Client: The target is a type-4 uracil-DNA glycosylase from Candidatus Saccharibacteria: MDEAARLEVLAAEIVAGDICHDLALQATQLVMGDGRADADIVFIGEAPGKNEDLQGKPFVGAAGTFLDEMLAAAQLRRQDVYITNIVKYRPPNNRDPLPEEKRAFWPYLMRQLQIIQPKVVITLGRHSGMAFIPDLAISRDHGNPRWAQFNGLKFLVIPLYHPAAALYNGALRQTLIDDFVRAAQLAAQASA

The starting design is a 63-residue minibinder: MKEFIFNGEEFDEVYKKYSDDLTEDEFYYAATKWYIIYEDNDLTFDTFEEYAEDFKETLKTYI

In silico complex, binder last:
């Protein structure tokens, strides 16, 4: 069974297992992820927003448009990477995901990573960054790689600001672009 | 195009108003979350300032 099929089976397991029942009831659908199932780079955000919930795909709103600009700056497209979130159902009114919700989804995120086998994991925002880097300070740590190991899988973690930050703080646009270009270079080096 | 969430003020000027109450990272997170909520028209608050007061209370529960 190829990687894409294994990810589909995993998504079916989340739904069948009724993971985070109260979120599932309020969300339109599970937003599992999108992109290349054997990508070297995986983006991990926090949770789906309104557009993502309606379309069933991560990062398809205004923040997603800027994420596409970041990718283009590194000469990449969405189909060259994999994009997902910690929590895969939209929290009502875009509230922060709760600790128990993040814990419930964590084993499934780890299984996604074990299927994909990425070299670089890029976290987008506080909740995903802190899950991999417990002492995270994003203003200090953005763009700085750190080795991580989870369930025998080893990869670089590179925390970034959430792409939505660039939409209200123009100074962060170039920071996010520069951070991602460097992260993509590290991923390319690891593949060599 | 929706109105910028800081009502025309520069990010650093707004951050200074909160630097006694929020760390820089907490402020970045609150501003980013407010922007996302604002973009989705899910607002239960009229201003960032009202949201920021609620956010400070929410931080007490996320430990």

Where do they meet?

Consultant: Mainly along the binder's second helix, which runs from the target's Ala137–Ser139 past Asn94–Asp96 to Lys50. Binder residues Ile5, Phe6, Phe11, Tyr28, Ala31, Thr32 and Tyr35 gather around the target's Tyr168. All structures and outcomes here are computed predictions, not measurements.

Client: With the starting design as the reference, what does Y62F do?

Consultant: Predicted affinity hardly moves. Tyr62, in the binder's third helix, rests against the target's Pro99. Phenylalanine drops only the hydroxyl, which may be dispensable, though the variant's placement is uncertain.

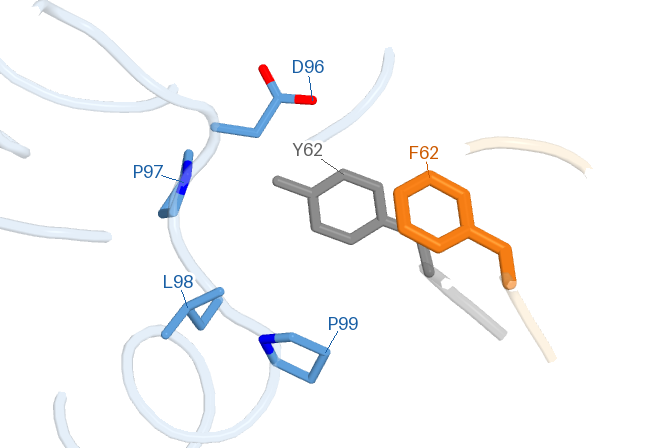
Y62F near the target's Leu98 and Pro99, with the old side chain gray, the new one orange and target residues blue. Each close-up shows one of several predicted models, with close polar atoms joined by dashes; the description keeps to bonds found in a majority of the models.

Client: What about Y28F+D42N+T61S?

Consultant: The modelled interaction gets weaker. In the reference, binder Tyr28 lies against the target's Tyr161 and Leu172, loop residue Asp42 forms a salt bridge with the target's Arg90, and Thr61 makes no lasting contact. Removing the hydroxyl or the charge could be costly, but no reliable pose emerges to tell which.

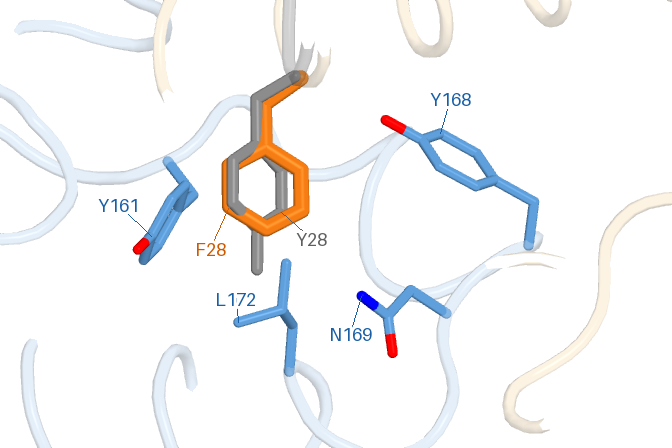
Y28F with the target's Tyr161, Tyr168, Asn169 and Leu172.

Client: And Y28V+T32W+I37L?

Consultant: That is a poorer predicted binder, with no dependable pose. Binder Thr32 sits against the target's His162 and Ala164 and hydrogen-bonds to Tyr168. Tryptophan may crowd that spot, while valine at 28 offers less packing surface. Binder Ile37 is peripheral, but the three effects can't be separated.

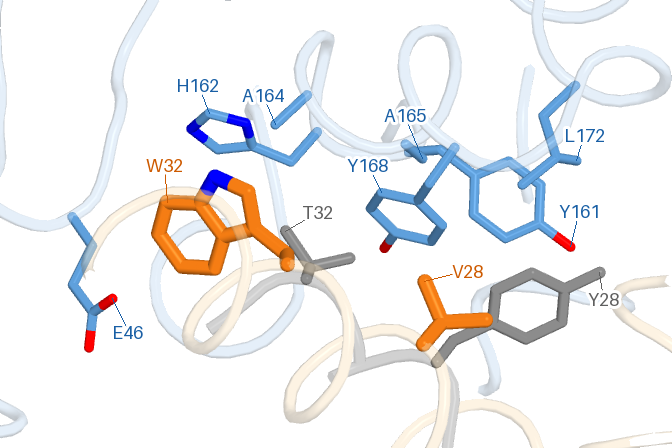
T32W and Y28V near the target's Tyr161, His162, Ala164 and Tyr168.

Client: How does F6I+T32I+K33H fare?

Consultant: Predicted affinity falls. Isoleucine removes both the ring of binder Phe6, a loop residue touching the target's Tyr168, and the hydroxyl of Thr32. Histidine, shorter and mostly neutral, is unlikely to reproduce Lys33's salt bridge to the target's Asp96. Any of these could matter, and the new geometry is unresolved.

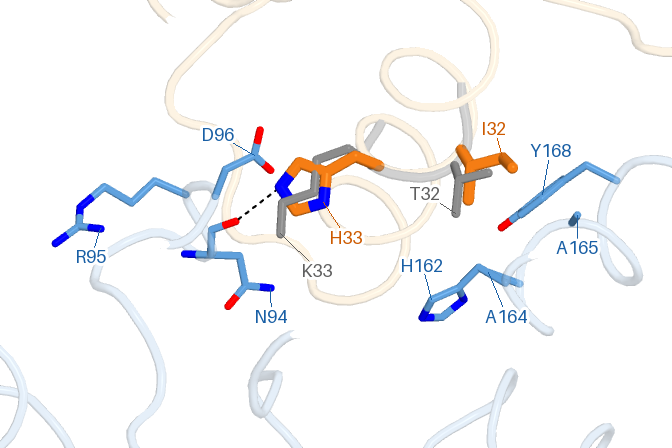
T32I and K33H near the target's Asn94, Asp96, His162 and Tyr168.

Client: What happens with I5L+D25Y+K33Q?

Consultant: It is predicted to weaken binding. Binder Asp25, early in the second helix, hydrogen-bonds to the target's Ser139 and the backbone of Ile138 and Ser139, which a bulky tyrosine may not manage. Glutamine removes the charge at 33, and leucine reshapes a side chain touching the target's Tyr168. With no trustworthy pose, the cause stays open.

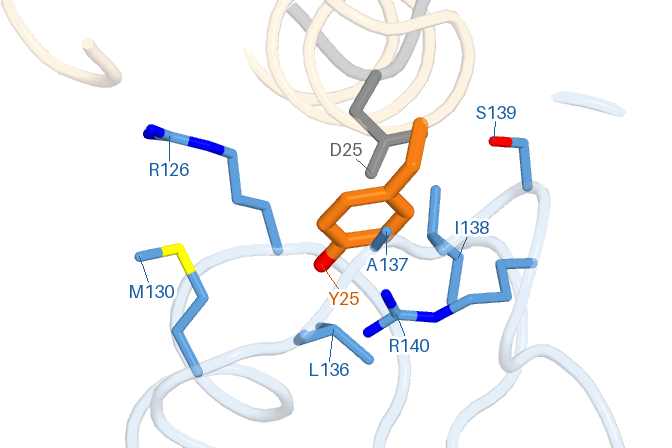
D25Y, overlaid on the reference pose, near the target's Arg126 and Ala137–Ser139.

Client: What does Y35P do?

Consultant: Predicted affinity decreases. Binder Tyr35 lies against the target's Leu167 and Tyr168. The variant can't be placed reliably, but proline removes the ring and a backbone NH within the second helix, so both packing and helix shape probably suffer.

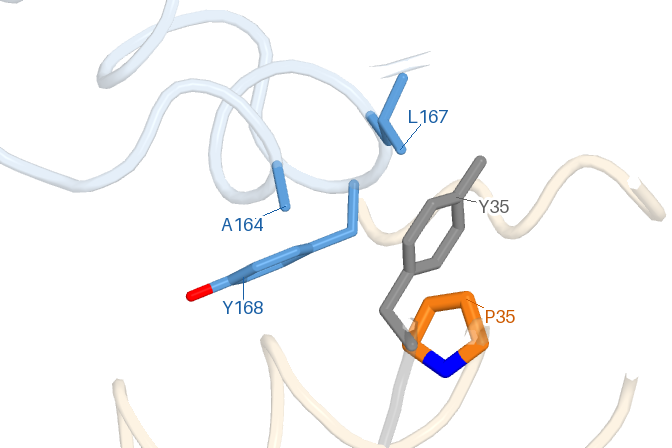
Y35P beside the target's Ala164, Leu167 and Tyr168.

Client: And D25F?

Consultant: The modelled interaction weakens. A phenyl ring cannot accept the hydrogen bonds that aspartate takes from the target's Ile138 and Ser139. That is a likely explanation, though the pose is uncertain.

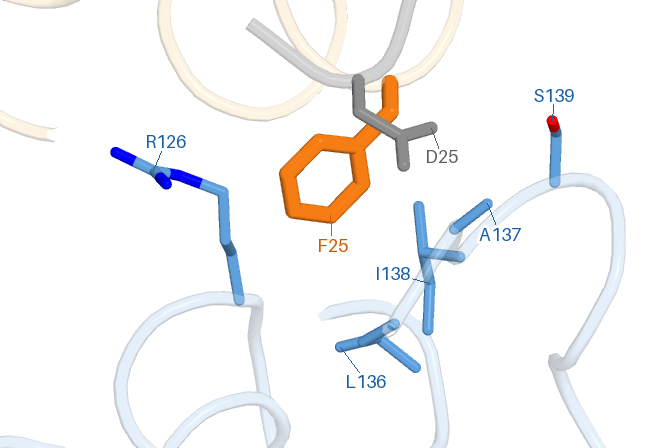
D25F near the target's Arg126, Ala137, Ile138 and Ser139.

Client: How about F11L+E24Q+Y35F?

Consultant: Predicted binding is about the same. Binder Phe11, in the first helix, touches the target's Tyr168 and Asn169, while Glu24 only grazes the target's Ser139. The swaps keep 11 hydrophobic, 24 polar and 35 aromatic, which may be enough here, although the new contacts are unclear.

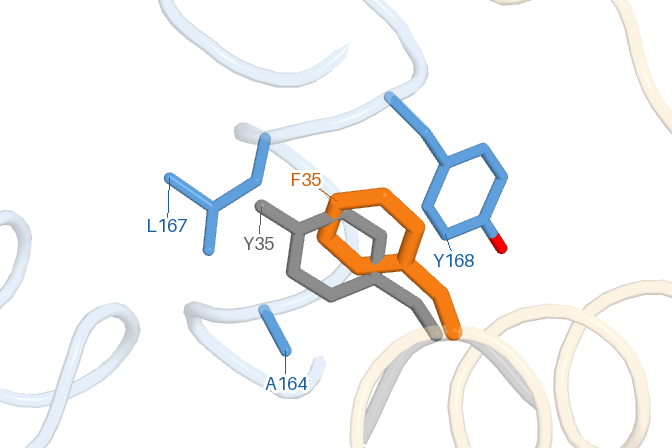
Y35F with the target's Ala164, Leu167 and Tyr168.

Client: What does D25W give?

Consultant: A poorer predicted binder, without a settled pose. Like phenylalanine, tryptophan puts a large ring where a carboxylate meets the target's backbone, suggesting that extra surface can't replace those polar contacts.

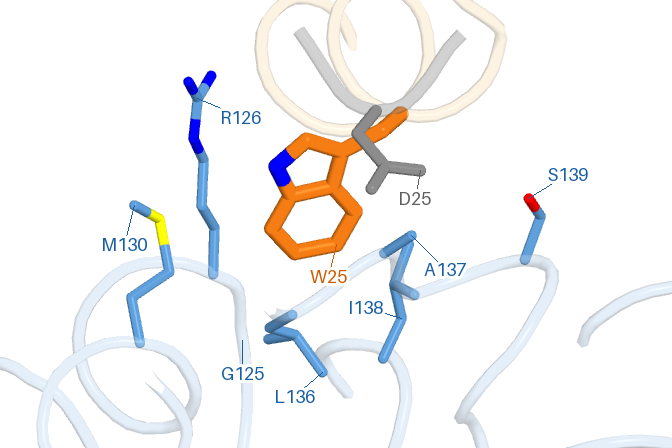
D25W near the target's Arg126, Met130 and Ala137–Ser139.

Client: And I5T+D25E+I37L?

Consultant: Predicted affinity is essentially unchanged. Binder Glu25 still hydrogen-bonds to the target's Ser139 and the Ile138 backbone, so a longer acid seems acceptable. Binder Thr5 loses steady contact with the target's Tyr168, while Tyr28 gains some. Leu37, like isoleucine, merely brushes the target's Asn93 and Asn94.

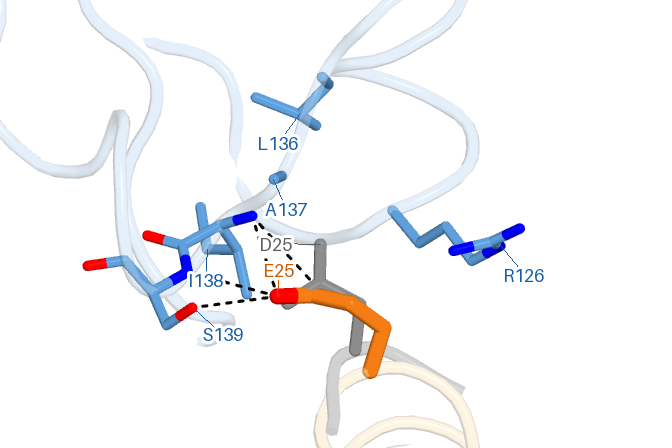
D25E with the target's Arg126, Ala137, Ile138 and Ser139.

Client: What about K16E?

Consultant: The modelled interaction holds level. Neither side chain at this position in the binder's first helix keeps contact with the target, which probably explains why reversing the charge matters little. Binder Ile5 and Asp42 each lose a packing contact at no evident cost.

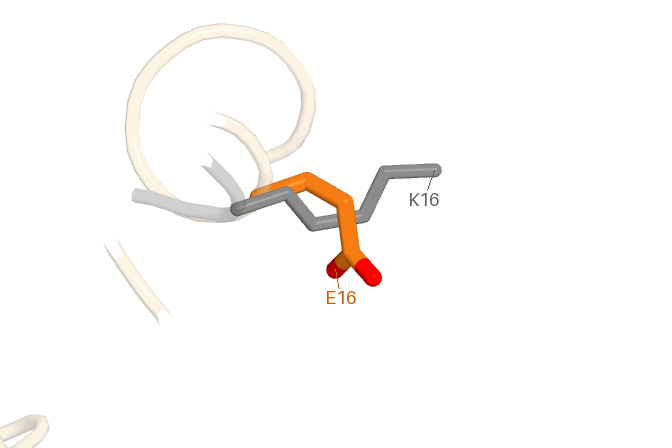
K16E, with no target residue near enough to be drawn.

Client: How does I37N do?

Consultant: Predicted affinity rises, and this candidate becomes the reference. Isoleucine, late in the binder's second helix, only skims the target's Asn93 and Asn94, whereas asparagine hydrogen-bonds to Asn94. An amide appears to suit this polar loop better than a hydrocarbon does.

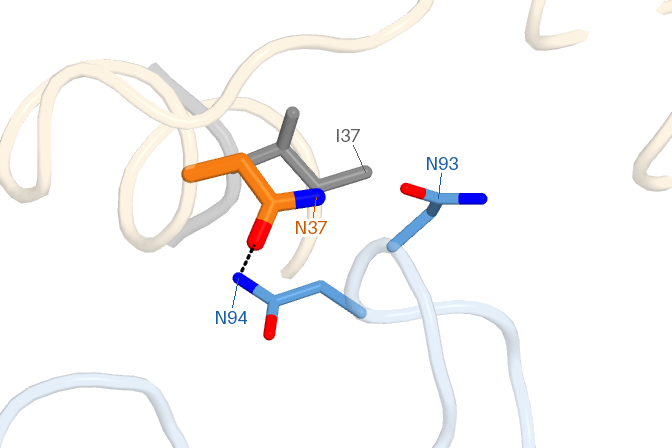
I37N next to the target's Asn93 and Asn94.

Client: What does E26F+Y38L+E39K do?

Consultant: The modelled interaction gets much stronger, so these second-helix mutations join I37N in the reference. Binder Lys39 reaches the target's Ala62, where glutamate had no stable contact. Position 26 still only grazes the target's Arg126, and 38 still has no lasting partner.

Elsewhere, binder Ile5 gains packing with the target's Leu167, Asn169 and Gly170, while Asp25 loses its hydrogen bonds to the target's Ser139 and Phe4 leaves the target's Tyr168. The binder may be seated better overall, but the local contacts explain little, and no single mutation can take the credit.

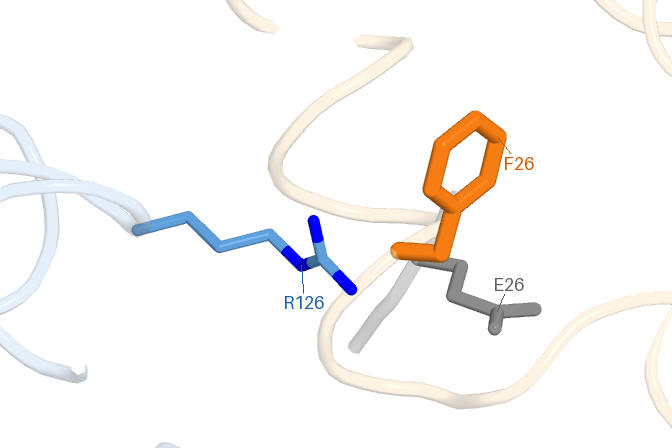
E26F near the target's Arg126.

Client: And N7T?

Consultant: Predicted affinity stays about where it is, so the reference stands. Either side chain in this binder loop makes only glancing contact with the target's Asn169. Binder Trp34 loses its packing with the target's Tyr168, apparently harmlessly.

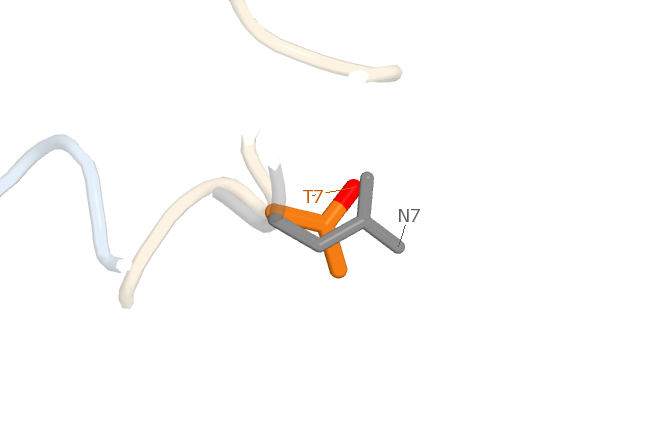
N7T, with no target residue close enough to appear.

Client: What happens with F11M?

Consultant: Predicted affinity falls sharply. Methionine still touches the target's Tyr168 and Asn169, but binder Ile5 loses the target's Leu167, Asn169 and Gly170, while Phe4 picks up Gly170. Position 11 may help hold the binder's N-terminal loop in place. Leucine was tolerated in an earlier combination, so the need may concern shape or this particular reference more than aromaticity.

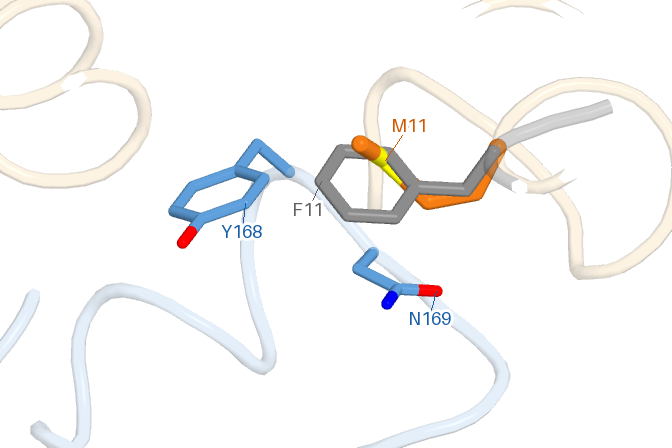
F11M against the target's Tyr168 and Asn169.

Client: How about F6H+D25G+F26V?

Consultant: It is a far poorer predicted binder, and its position on the target is uncertain. In the reference, binder Phe6 packs against the target's Tyr168 and makes backbone hydrogen bonds to Tyr168 and Gly170, an arrangement that the more polar histidine may disturb. Glycine removes the carboxylate at 25 and, like valine at 26, is less favorable in a helix. Their shares are unknown.

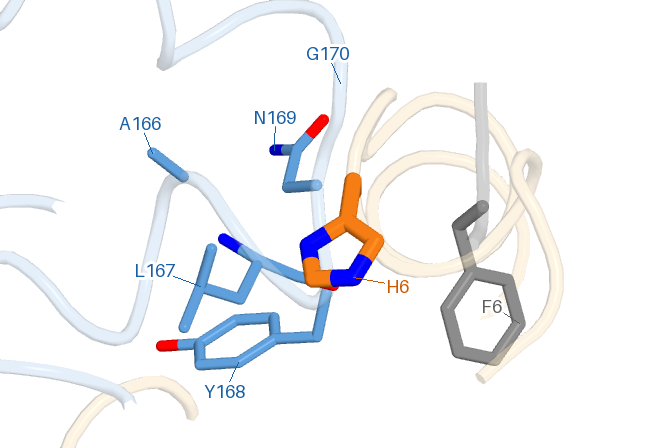
F6H, superimposed on the reference pose, near the target's Leu167–Gly170.

Client: And E24A?

Consultant: Predicted affinity decreases steeply. In this reference, binder Glu24 hydrogen-bonds to the target's Ser139, which Asp25 no longer does. Alanine can't make that bond, whereas the glutamine tolerated earlier could in principle. Losing it is a plausible cause, though the variant has no reliable pose.

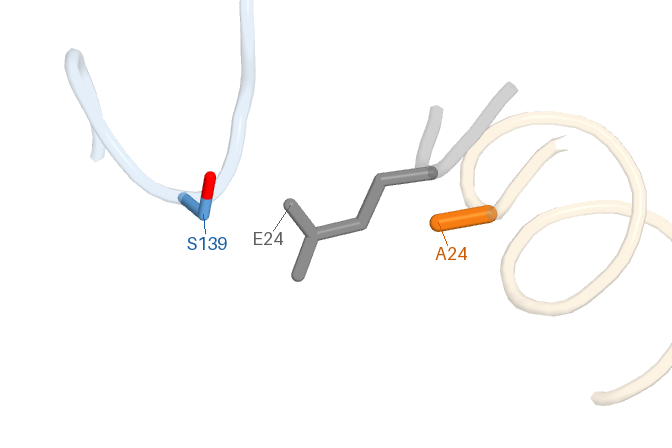
E24A, overlaid on the reference pose, beside the target's Ser139.

Client: Which design is best overall?

Consultant: The one carrying E26F+I37N+Y38L+E39K. It is a much better predicted binder than the start, with a confidently modelled interface. Its sequence is: MKEFIFNGEEFDEVYKKYSDDLTEDFFYYAATKWYINLKDNDLTFDTFEEYAEDFKETLKTYI

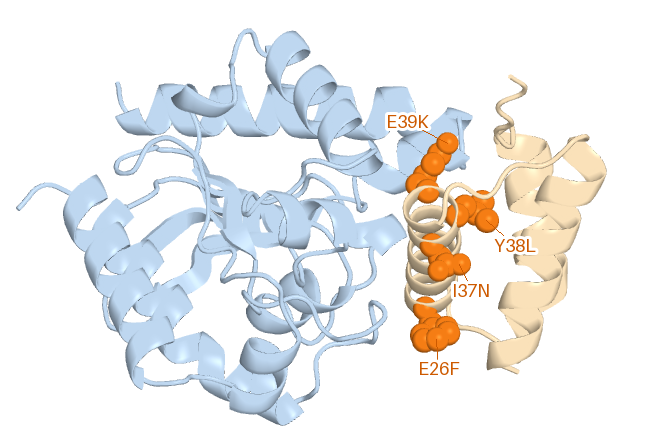
The final complex, with the target pale blue, the binder pale orange and the side chains that differ from the start as orange spheres.

Client: So what does this target want from a binder?

Consultant: The predictions favor surrounding the target's Tyr168 with hydrophobic and aromatic side chains: binder Ile5, Phe6, Phe11, Tyr28, Ala31, Trp34 and Tyr35, plus the small, hydrogen-bonding Thr32.

Around that core they favor polar partners: Glu24 for the target's Ser139, an acid at 25 for its Ile138 backbone, Tyr29 and Lys33 for its Asp96, and Asp40 for its Lys50 and Asn94. Tyr29 and Asp40 are supported by their contacts alone. Asparagine helps at 37, although its hydrogen bond is not a steady feature of the final model, and Phe26, Leu38 and Lys39 are supported only as a set.

They disfavor large rings at 25, proline at 35, methionine at 11 and alanine at 24. Combinations that alter Phe6, Tyr28, Thr32 or Lys33 also lower predicted affinity, so those residues are safest kept.